Reading a nanobody interface one design at a time

A phenylalanine on a helix, surrounded by glutamates and close to a loop carrying a histidine and a proline, marks the site studied here. The target is a prolyl 4-hydroxylase alpha subunit Fe(2+) 2OG dioxygenase domain-containing protein from a Rhodospirillaceae bacterium, and the binder is a nanobody. All structures are computed, and each effect comes from a model's assessment of the interface, not from measurement.

Target sequence: MDIDANTHHYAVFPTVIQTTVHPEAERLNAPMLAELERLARIIPNSLSPRATAHHYTTMWNYNDLQDRPIFEEFTGFIKNELSSFAEEQSITVPESGIIIKEMWFNIYNKSECKDIHHHPNSLFTGVYFVKAPDGSAPLVIKSEIIDNMIAVLVTEDNEYNSRGKVIEAEPGKLVLFNSNVMHSTWPQSIEDTRVTICFTAVM

Starting nanobody: DVQLVESGGGVVQPGGSLRLSCVASGYISRLYNAGWYRQAPGKEREKVAHIRFNGYTLYADSAKGRFTISRDESKNTVYLQMNSLRPEDTAAYYCRAVWVRTYEYYWGQGTLVTVSS

Computed backbone of the complex, before any changes:
Amino acid sequence: MDIDANTHHYAVFPTVIQTTVHPEAERLNAPMLAELERLARIIPNSLSPRATAHHYTTMWNYNDLQDRPIFEEFTGFIKNELSSFAEEQSITVPESGIIIKEMWFNIYNKSECKDIHHHPNSLFTGVYFVKAPDGSAPLVIKSEIIDNMIAVLVTEDNEYNSRGKVIEAEPGKLVLFNSNVMHSTWPQSIEDTRVTICFTAVM
Amino acid sequence: DVQLVESGGGVVQPGGSLRLSCVASGYISRLYNAGWYRQAPGKEREKVAHIRFNGYTLYADSAKGRFTISRDESKNTVYLQMNSLRPEDTAAYYCRAVWVRTYEYYWGQGTLVTVSS
């Protein structure tokens, strides 16, 4: 934003977050949710029992969902959105396209959450809410900027002083961001579960 | 197989208007996203306008305020209304679209727009 002819302000290094709600979410999600619930009954939780923030995840033991036929439509959807996400940042998508590196799922019961983290060795990260009943806890994006050692008062909240972004859970919502973006989920606040598919991508 | 056929190109004087149409056939599901691209001789193809499944539109800076993308789902057609045309708008214009379920990109063969006196 320019102040006058001699003074200019530049906002640099934006963190880009895309949200997209699938237009046929109920149709897409139903068979996937049934399959995820089936898998959860037979695949042990890959999370360490010593983890301080507990939830069910297949991140470490069953992370190739993109290779299963039942997830073929979903994989096409997220590859399309990842390509658009890259194009909107003026990133060249190679002829070989977007490659899903890992795809896994999580189930959060009441009070369960995932601590702040990011995903090394990938370019893009996505979170998709397969199931998110009303009142489900959100995905939280954290600022990459180290918190100030001196707290300041602001006259209004805006993009210049934000420390994060709360993205409300909604069935069929896809959230895309660059893999270096720190994120977490708040503890599930209702008795019903939140179910997500997560993935990382490269080019 | 899905096919996209563009029409509406032609020769027009500066300041004139044209409406491009892109008619799809052979599709098996509803339209997800569509866009118009253009390529002038000696230049790289560039996005001009994009419309998403929910009607949200995006425009290149060069097109804002002059061009309008729209769609008619009942006719499976995507339009680009081009007003206040300039010589630098001269290019081959291509439609690109993708459908729900497969999410594959399809391109039209292009229609030529020439803006000259």

Numbering is sequential along each chain. Every change is made in the nanobody, on the best design so far, called the template.

At the start, the nanobody's Tyr32 (CDR1) rests against target Pro23, Phe77, Asn80 and Glu81, while Tyr103 (CDR3) covers target Gly76, Phe77 and Asn80. Its Arg30, Lys47 and Arg52 form salt bridges with target Glu24, Glu87 and Glu81, respectively.

Design 1. The Arg52Gln, Arg96Tyr and Tyr103Asn variant is predicted to perform far worse than the template. The model finds no reliable binding pose. Glutamine cannot keep CDR2's salt bridge to target Glu81, and asparagine is too small to replace the Tyr103 ring. Arg96 had no stable contact, so the other two changes are likelier causes.

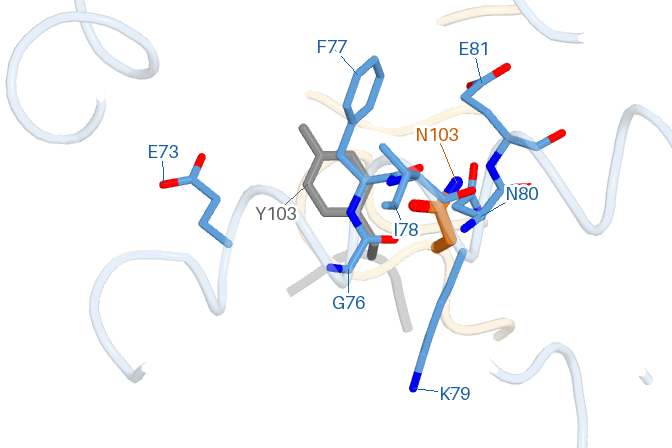
Tyr103Asn, overlaid on the template's pose near target Gly76, Phe77 and Asn80, with the old side chain gray, the new one orange and target residues blue. These views use one predicted model apiece and draw its polar contacts as dashes; some don't hold up in repeat predictions, and the text doesn't count them.

Design 2. Arg52Lys, Leu58Ile and Arg96Lys are predicted to leave the nanobody a poorer binder. All three are conservative, yet the pose becomes uncertain. Leu58 only grazed target Glu88, so suspicion falls on position 52, where lysine keeps the charge but lacks arginine's reach and multiple hydrogen-bond donors.

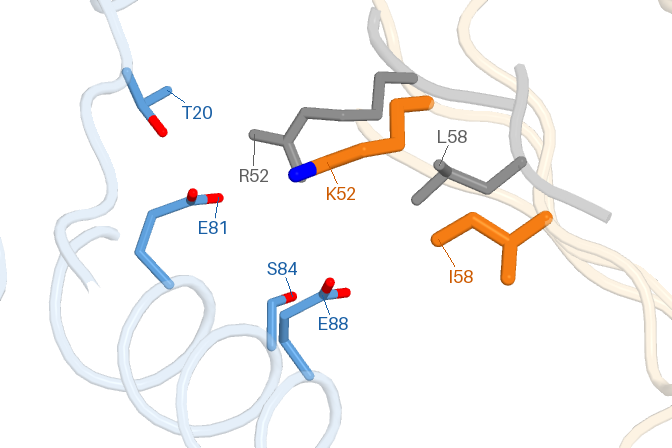
Arg52Lys and Leu58Ile with target Glu81, Ser84 and Glu88.

Design 3. With Leu58Lys, predicted affinity stays about the same. The new CDR2 lysine forms a salt bridge with target Glu88, while the nanobody's Tyr105 loses its hydrogen bond to target Asn80. Gain and loss may cancel, and the template is unchanged.

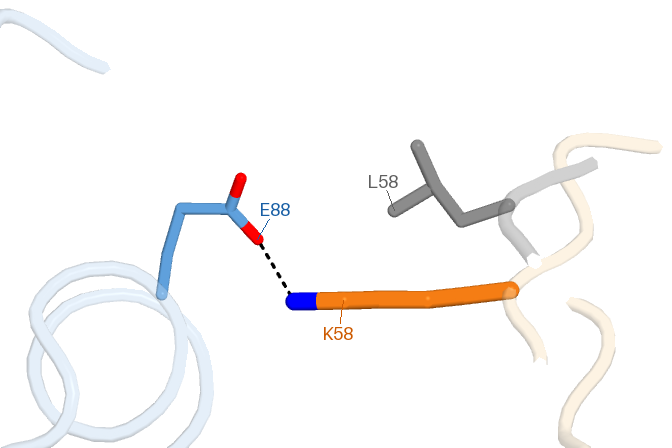
Leu58Lys beside target Glu88.

Design 4. Benchmarked against the template, the Arg52Tyr, Tyr103Glu and Tyr105Phe variant ranks far lower for predicted binding. No dependable pose emerges. The changes remove the charge facing target Glu81, the ring over target Phe77 and the hydroxyl that bonded to target Asn80. Glutamate also seems ill suited to this acidic neighborhood, though the effects cannot be separated.

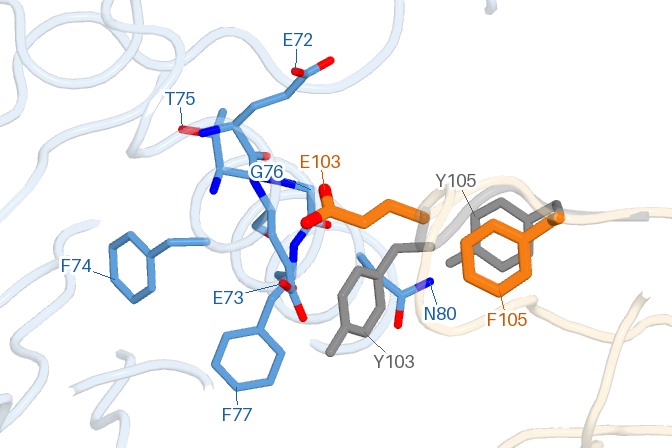
Tyr103Glu and Tyr105Phe, overlaid on the template's pose near target Glu73, Phe77 and Asn80.

Design 5. If Arg52Met, Arg96Ser and Tyr103Thr were made, binding would be expected to suffer severely. The model cannot place the nanobody with confidence. Methionine is long but has no charge for target Glu81, and threonine offers a hydroxyl without tyrosine's reach or broad face.

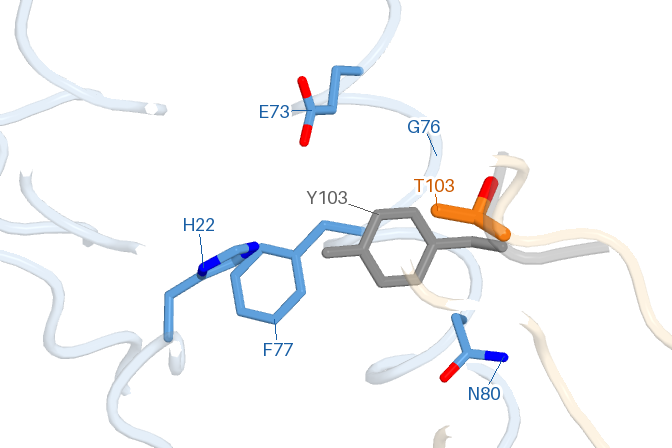
Tyr103Thr, overlaid on the template's pose near target His22, Gly76, Phe77 and Asn80.

Design 6. The Asn33Gly, Arg52Lys and Val100Gln variant performs worse than the template in the model. Its pose is unresolved. Asn33 (CDR1) and Val100 (CDR3) made only glancing contacts, and Arg52Lys is shared with design 2. This strengthens the inference that target Glu81 prefers arginine, without isolating it.

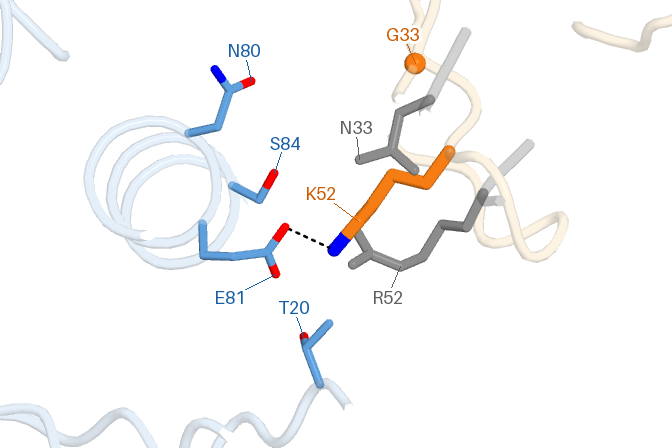
Arg52Lys and Asn33Gly with target Asn80, Glu81 and Ser84.

Design 7. Tyr103Leu alone is predicted to make a much poorer binder. Tyrosine lay against target Gly76, Phe77 and Asn80 and hydrogen-bonded to target His22, whereas leucine yields no trustworthy pose. Hydrophobicity is evidently not enough. Glycine leaves an open patch on a helix, which probably suits a flat ring better than a branched chain.

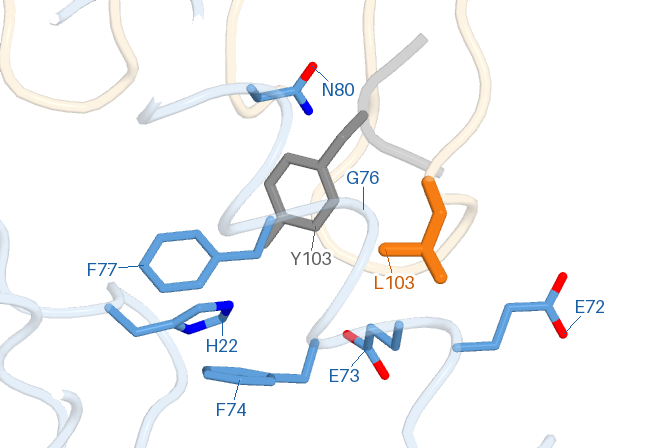
Tyr103Leu with target His22, Gly76, Phe77 and Asn80.

Design 8. With Asn33Glu, Trp99Tyr and Tyr105Asp, predicted affinity improves. The contacts do not explain why. The nanobody's Glu33 sits near the like charge of target Glu81, position 105 gives up its hydrogen bond to target Asn80, and position 99 has no stable contact before or after. All three changes enter the template.

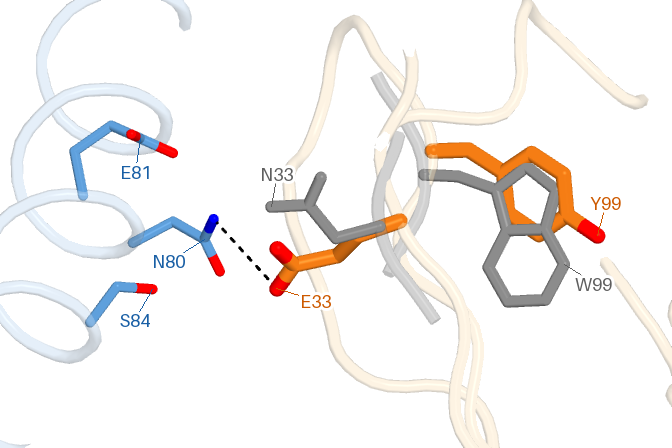
Asn33Glu and Trp99Tyr with target Asn80, Glu81 and Ser84.

Design 9. The Tyr32Ile variant ranks far below the new template for predicted binding. Tyr32 packed against target Pro23, Phe77 and Glu81 and hydrogen-bonded to that glutamate. With isoleucine, no convincing pose remains, probably because the shorter, nonpolar side chain can neither span loop and helix nor supply the bond.

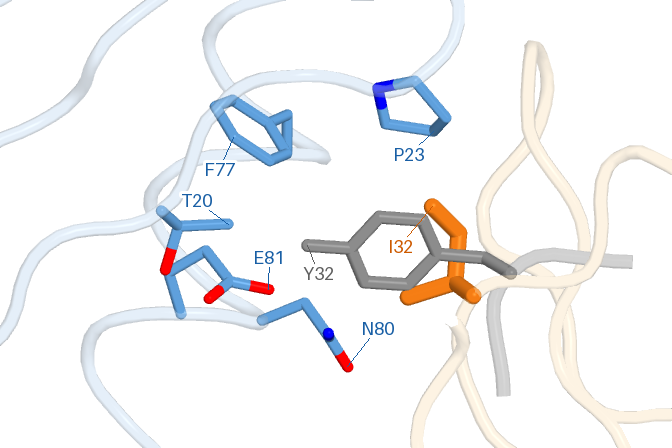
Tyr32Ile among target Pro23, Phe77, Asn80 and Glu81.

Design 10. If Ile28Val, Glu33Ser and Asn54Asp were made, binding would be expected to stay much as it is. Serine removes the like charge near target Glu81, and the nanobody's Arg30 stops packing against target Glu24. None of the new residues makes a lasting contact, which suggests some freedom at these positions. The template stands.

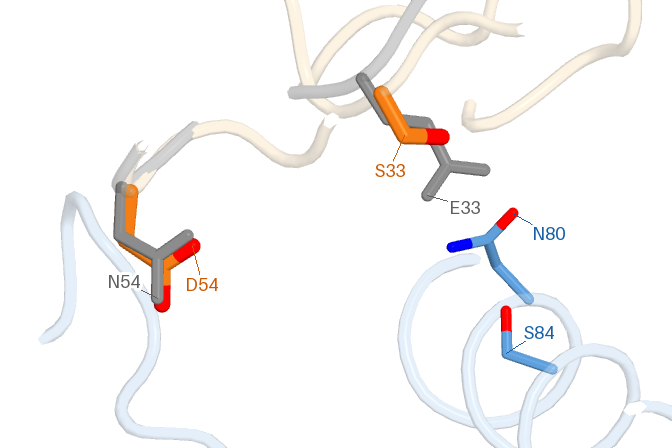
Glu33Ser and Asn54Asp with target Asn80 and Ser84.

Design 11. The Tyr32Leu, Glu33Leu and Arg101Phe variant is predicted to perform far worse than the template. Its placement is unreliable. Arg101 (CDR3) had packed against target Arg27 and Glu73, despite sharing the former's charge. Losing the Tyr32 ring and hydroxyl could be enough, as in design 9, but the other changes may contribute.

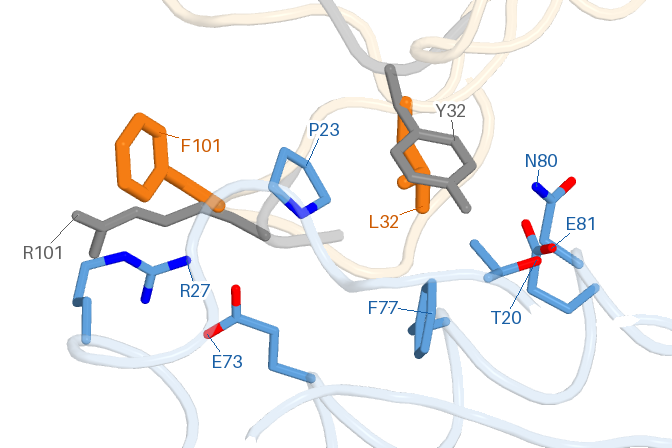
Tyr32Leu and Arg101Phe with target Pro23, Arg27, Glu73, Phe77 and Glu81.

Design 12. Glu104Arg is predicted to leave the nanobody a better binder. Neither residue at this CDR3 position contacts the target consistently, and the nanobody's Arg30 loses its packing against target Glu24, so direct contacts offer no explanation. The charge reversal may suit the acidic site from a distance, or may settle the loop. Arg104 joins the template.

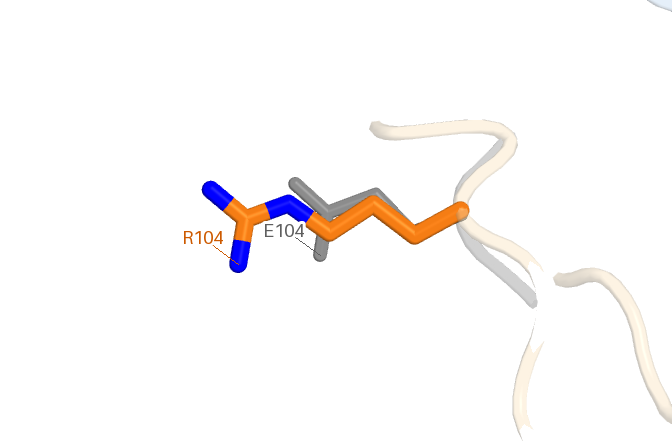
Glu104Arg, with no target residue close enough to be drawn.

Design 13. With Glu33Ser, Gly55Asp and Tyr56Arg, predicted affinity is roughly retained. Arg56 (CDR2) gains a salt bridge to target Glu88. Position 33 sheds its like-charge contact with target Glu81, but also a hydrogen bond to target Asn80 present in this template. The nanobody's Tyr32 trades packing on target Pro23 for Asn80, and its Tyr103 gains target Glu73. These exchanges appear to balance, and none is kept.

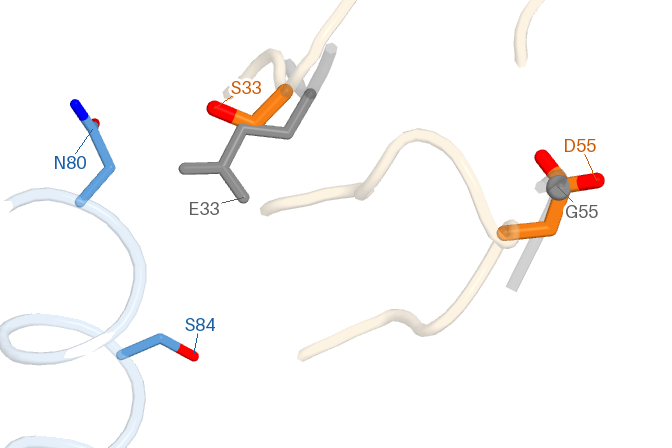
Glu33Ser and Gly55Asp with target Asn80 and Ser84.

Design 14. Against the template, the Arg52Ile, Phe53Ile and Tyr103Gly variant ranks far lower for predicted binding. The model settles on no clear pose. The changes strip away the charge paired with target Glu81, the CDR2 ring against target Thr20 and Pro23, and the whole side chain at 103. The importance of Phe53 cannot be judged separately.

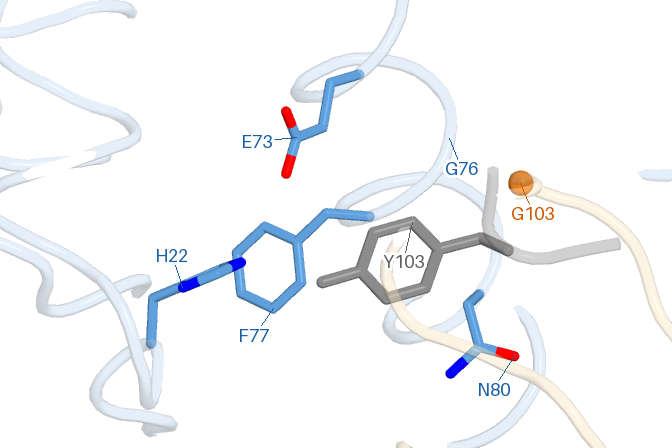
Tyr103Gly, overlaid on the template's pose near target His22, Gly76 and Phe77.

Design 15. If Tyr103Phe were made, the model expects binding to weaken. The ring still lies on target Gly76 and Phe77 and also touches Asn80, but the hydrogen bond to target His22 is gone. Set beside the larger loss with leucine on an earlier template, this suggests that the ring holds the pose and the hydroxyl adds to it.

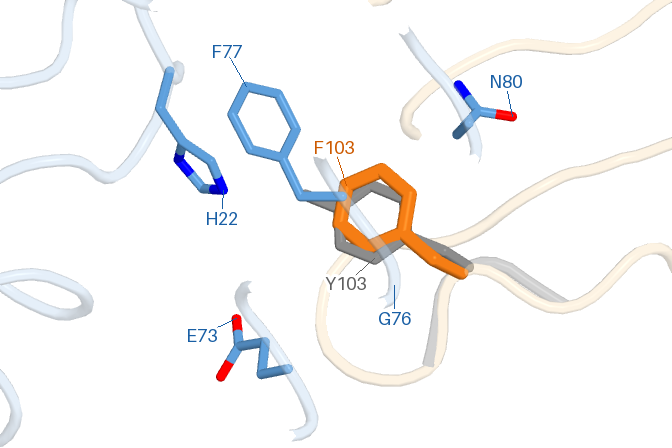
Tyr103Phe with target His22, Gly76, Phe77 and Asn80.

Design 16. The Asn54Asp, Tyr56Lys and Leu58Lys variant is predicted to perform better than the template. Lys58 forms a salt bridge with target Glu88, while Asp54 and Lys56 make no stable contacts. The nanobody's Tyr32 gains packing on target Asn80, and its Glu33 no longer crowds target Glu81. Leu58Lys alone made little difference in design 3, so the gain may depend on the combination or the newer template. All three are carried forward.

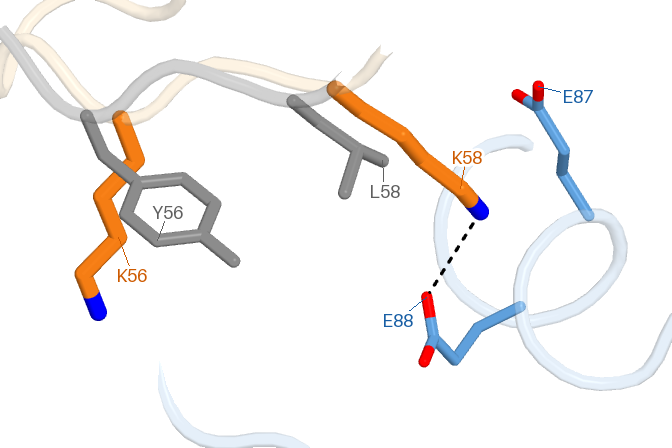
Leu58Lys and Tyr56Lys with target Glu87 and Glu88.

Design 17. Arg30Met, Arg101Gly and Tyr103Gly are predicted to make a much poorer binder. Met30 still packs on target Pro23 but loses arginine's hydrogen bond to its backbone. Gly103 only brushes the helix, and the nanobody's Tyr32 loses its packing on target Asn80. Gly101 gains a backbone hydrogen bond to target Glu73, Arg96 bonds to target Asn80, and Val100 packs on target Glu24. These additions apparently cannot make up for the missing side chains.

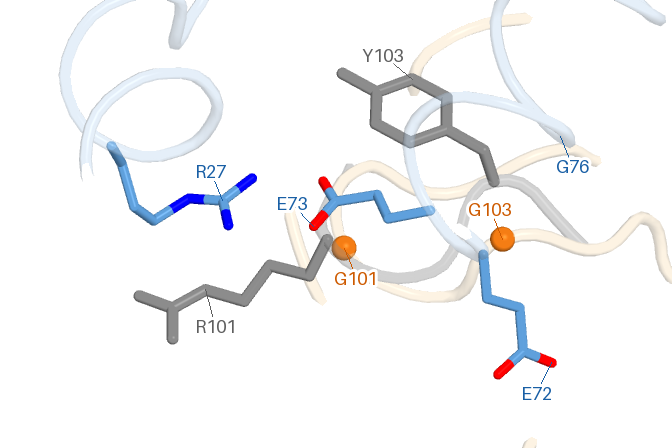
Tyr103Gly and Arg101Gly near target Arg27, Glu73 and Gly76, with the template overlaid on the new pose.

The best overall is design 16, which has a confidently modelled interface and is predicted to bind far better than the starting nanobody. It carries Asn33Glu, Asn54Asp, Tyr56Lys, Leu58Lys, Trp99Tyr, Glu104Arg and Tyr105Asp.

Final nanobody: DVQLVESGGGVVQPGGSLRLSCVASGYISRLYEAGWYRQAPGKEREKVAHIRFDGKTKYADSAKGRFTISRDESKNTVYLQMNSLRPEDTAAYYCRAVYVRTYRDYWGQGTLVTVSS

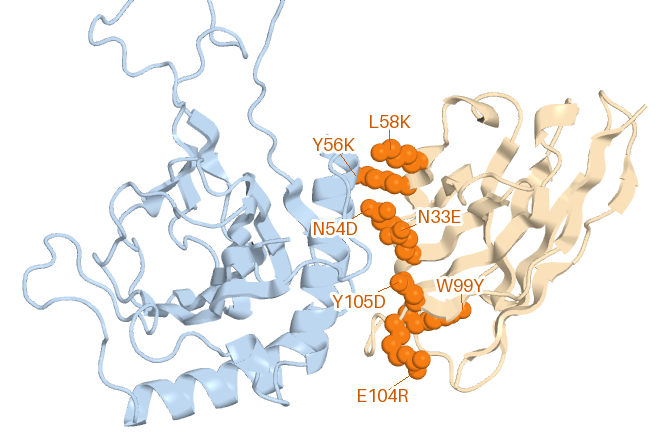
The final complex, with the target pale blue, the nanobody pale orange and side chains that differ from the start as orange spheres.

For this target, the predictions favor two nanobody tyrosines around target Phe77, each supported by single changes. Tyr32 spans target Pro23 and the helix and bonds to Glu81, while Tyr103 covers target Gly76 and bonds to His22. The nanobody's Phe53, Arg30 and Arg101 pack around this pair, though their individual value is untested.

The predictions also favor positive side chains facing the target's glutamates: Arg52 at Glu81, Lys47 at Glu87 and Lys58 at Glu88. Every design that replaces Arg52 fares worse, although always alongside other changes. Away from direct contact, arginine is preferred to glutamate at nanobody position 104. The changes to avoid are aliphatic or small residues in place of either tyrosine, loss of the Tyr103 hydroxyl and, probably, any replacement of Arg52. A new salt bridge alone does not guarantee better predicted binding.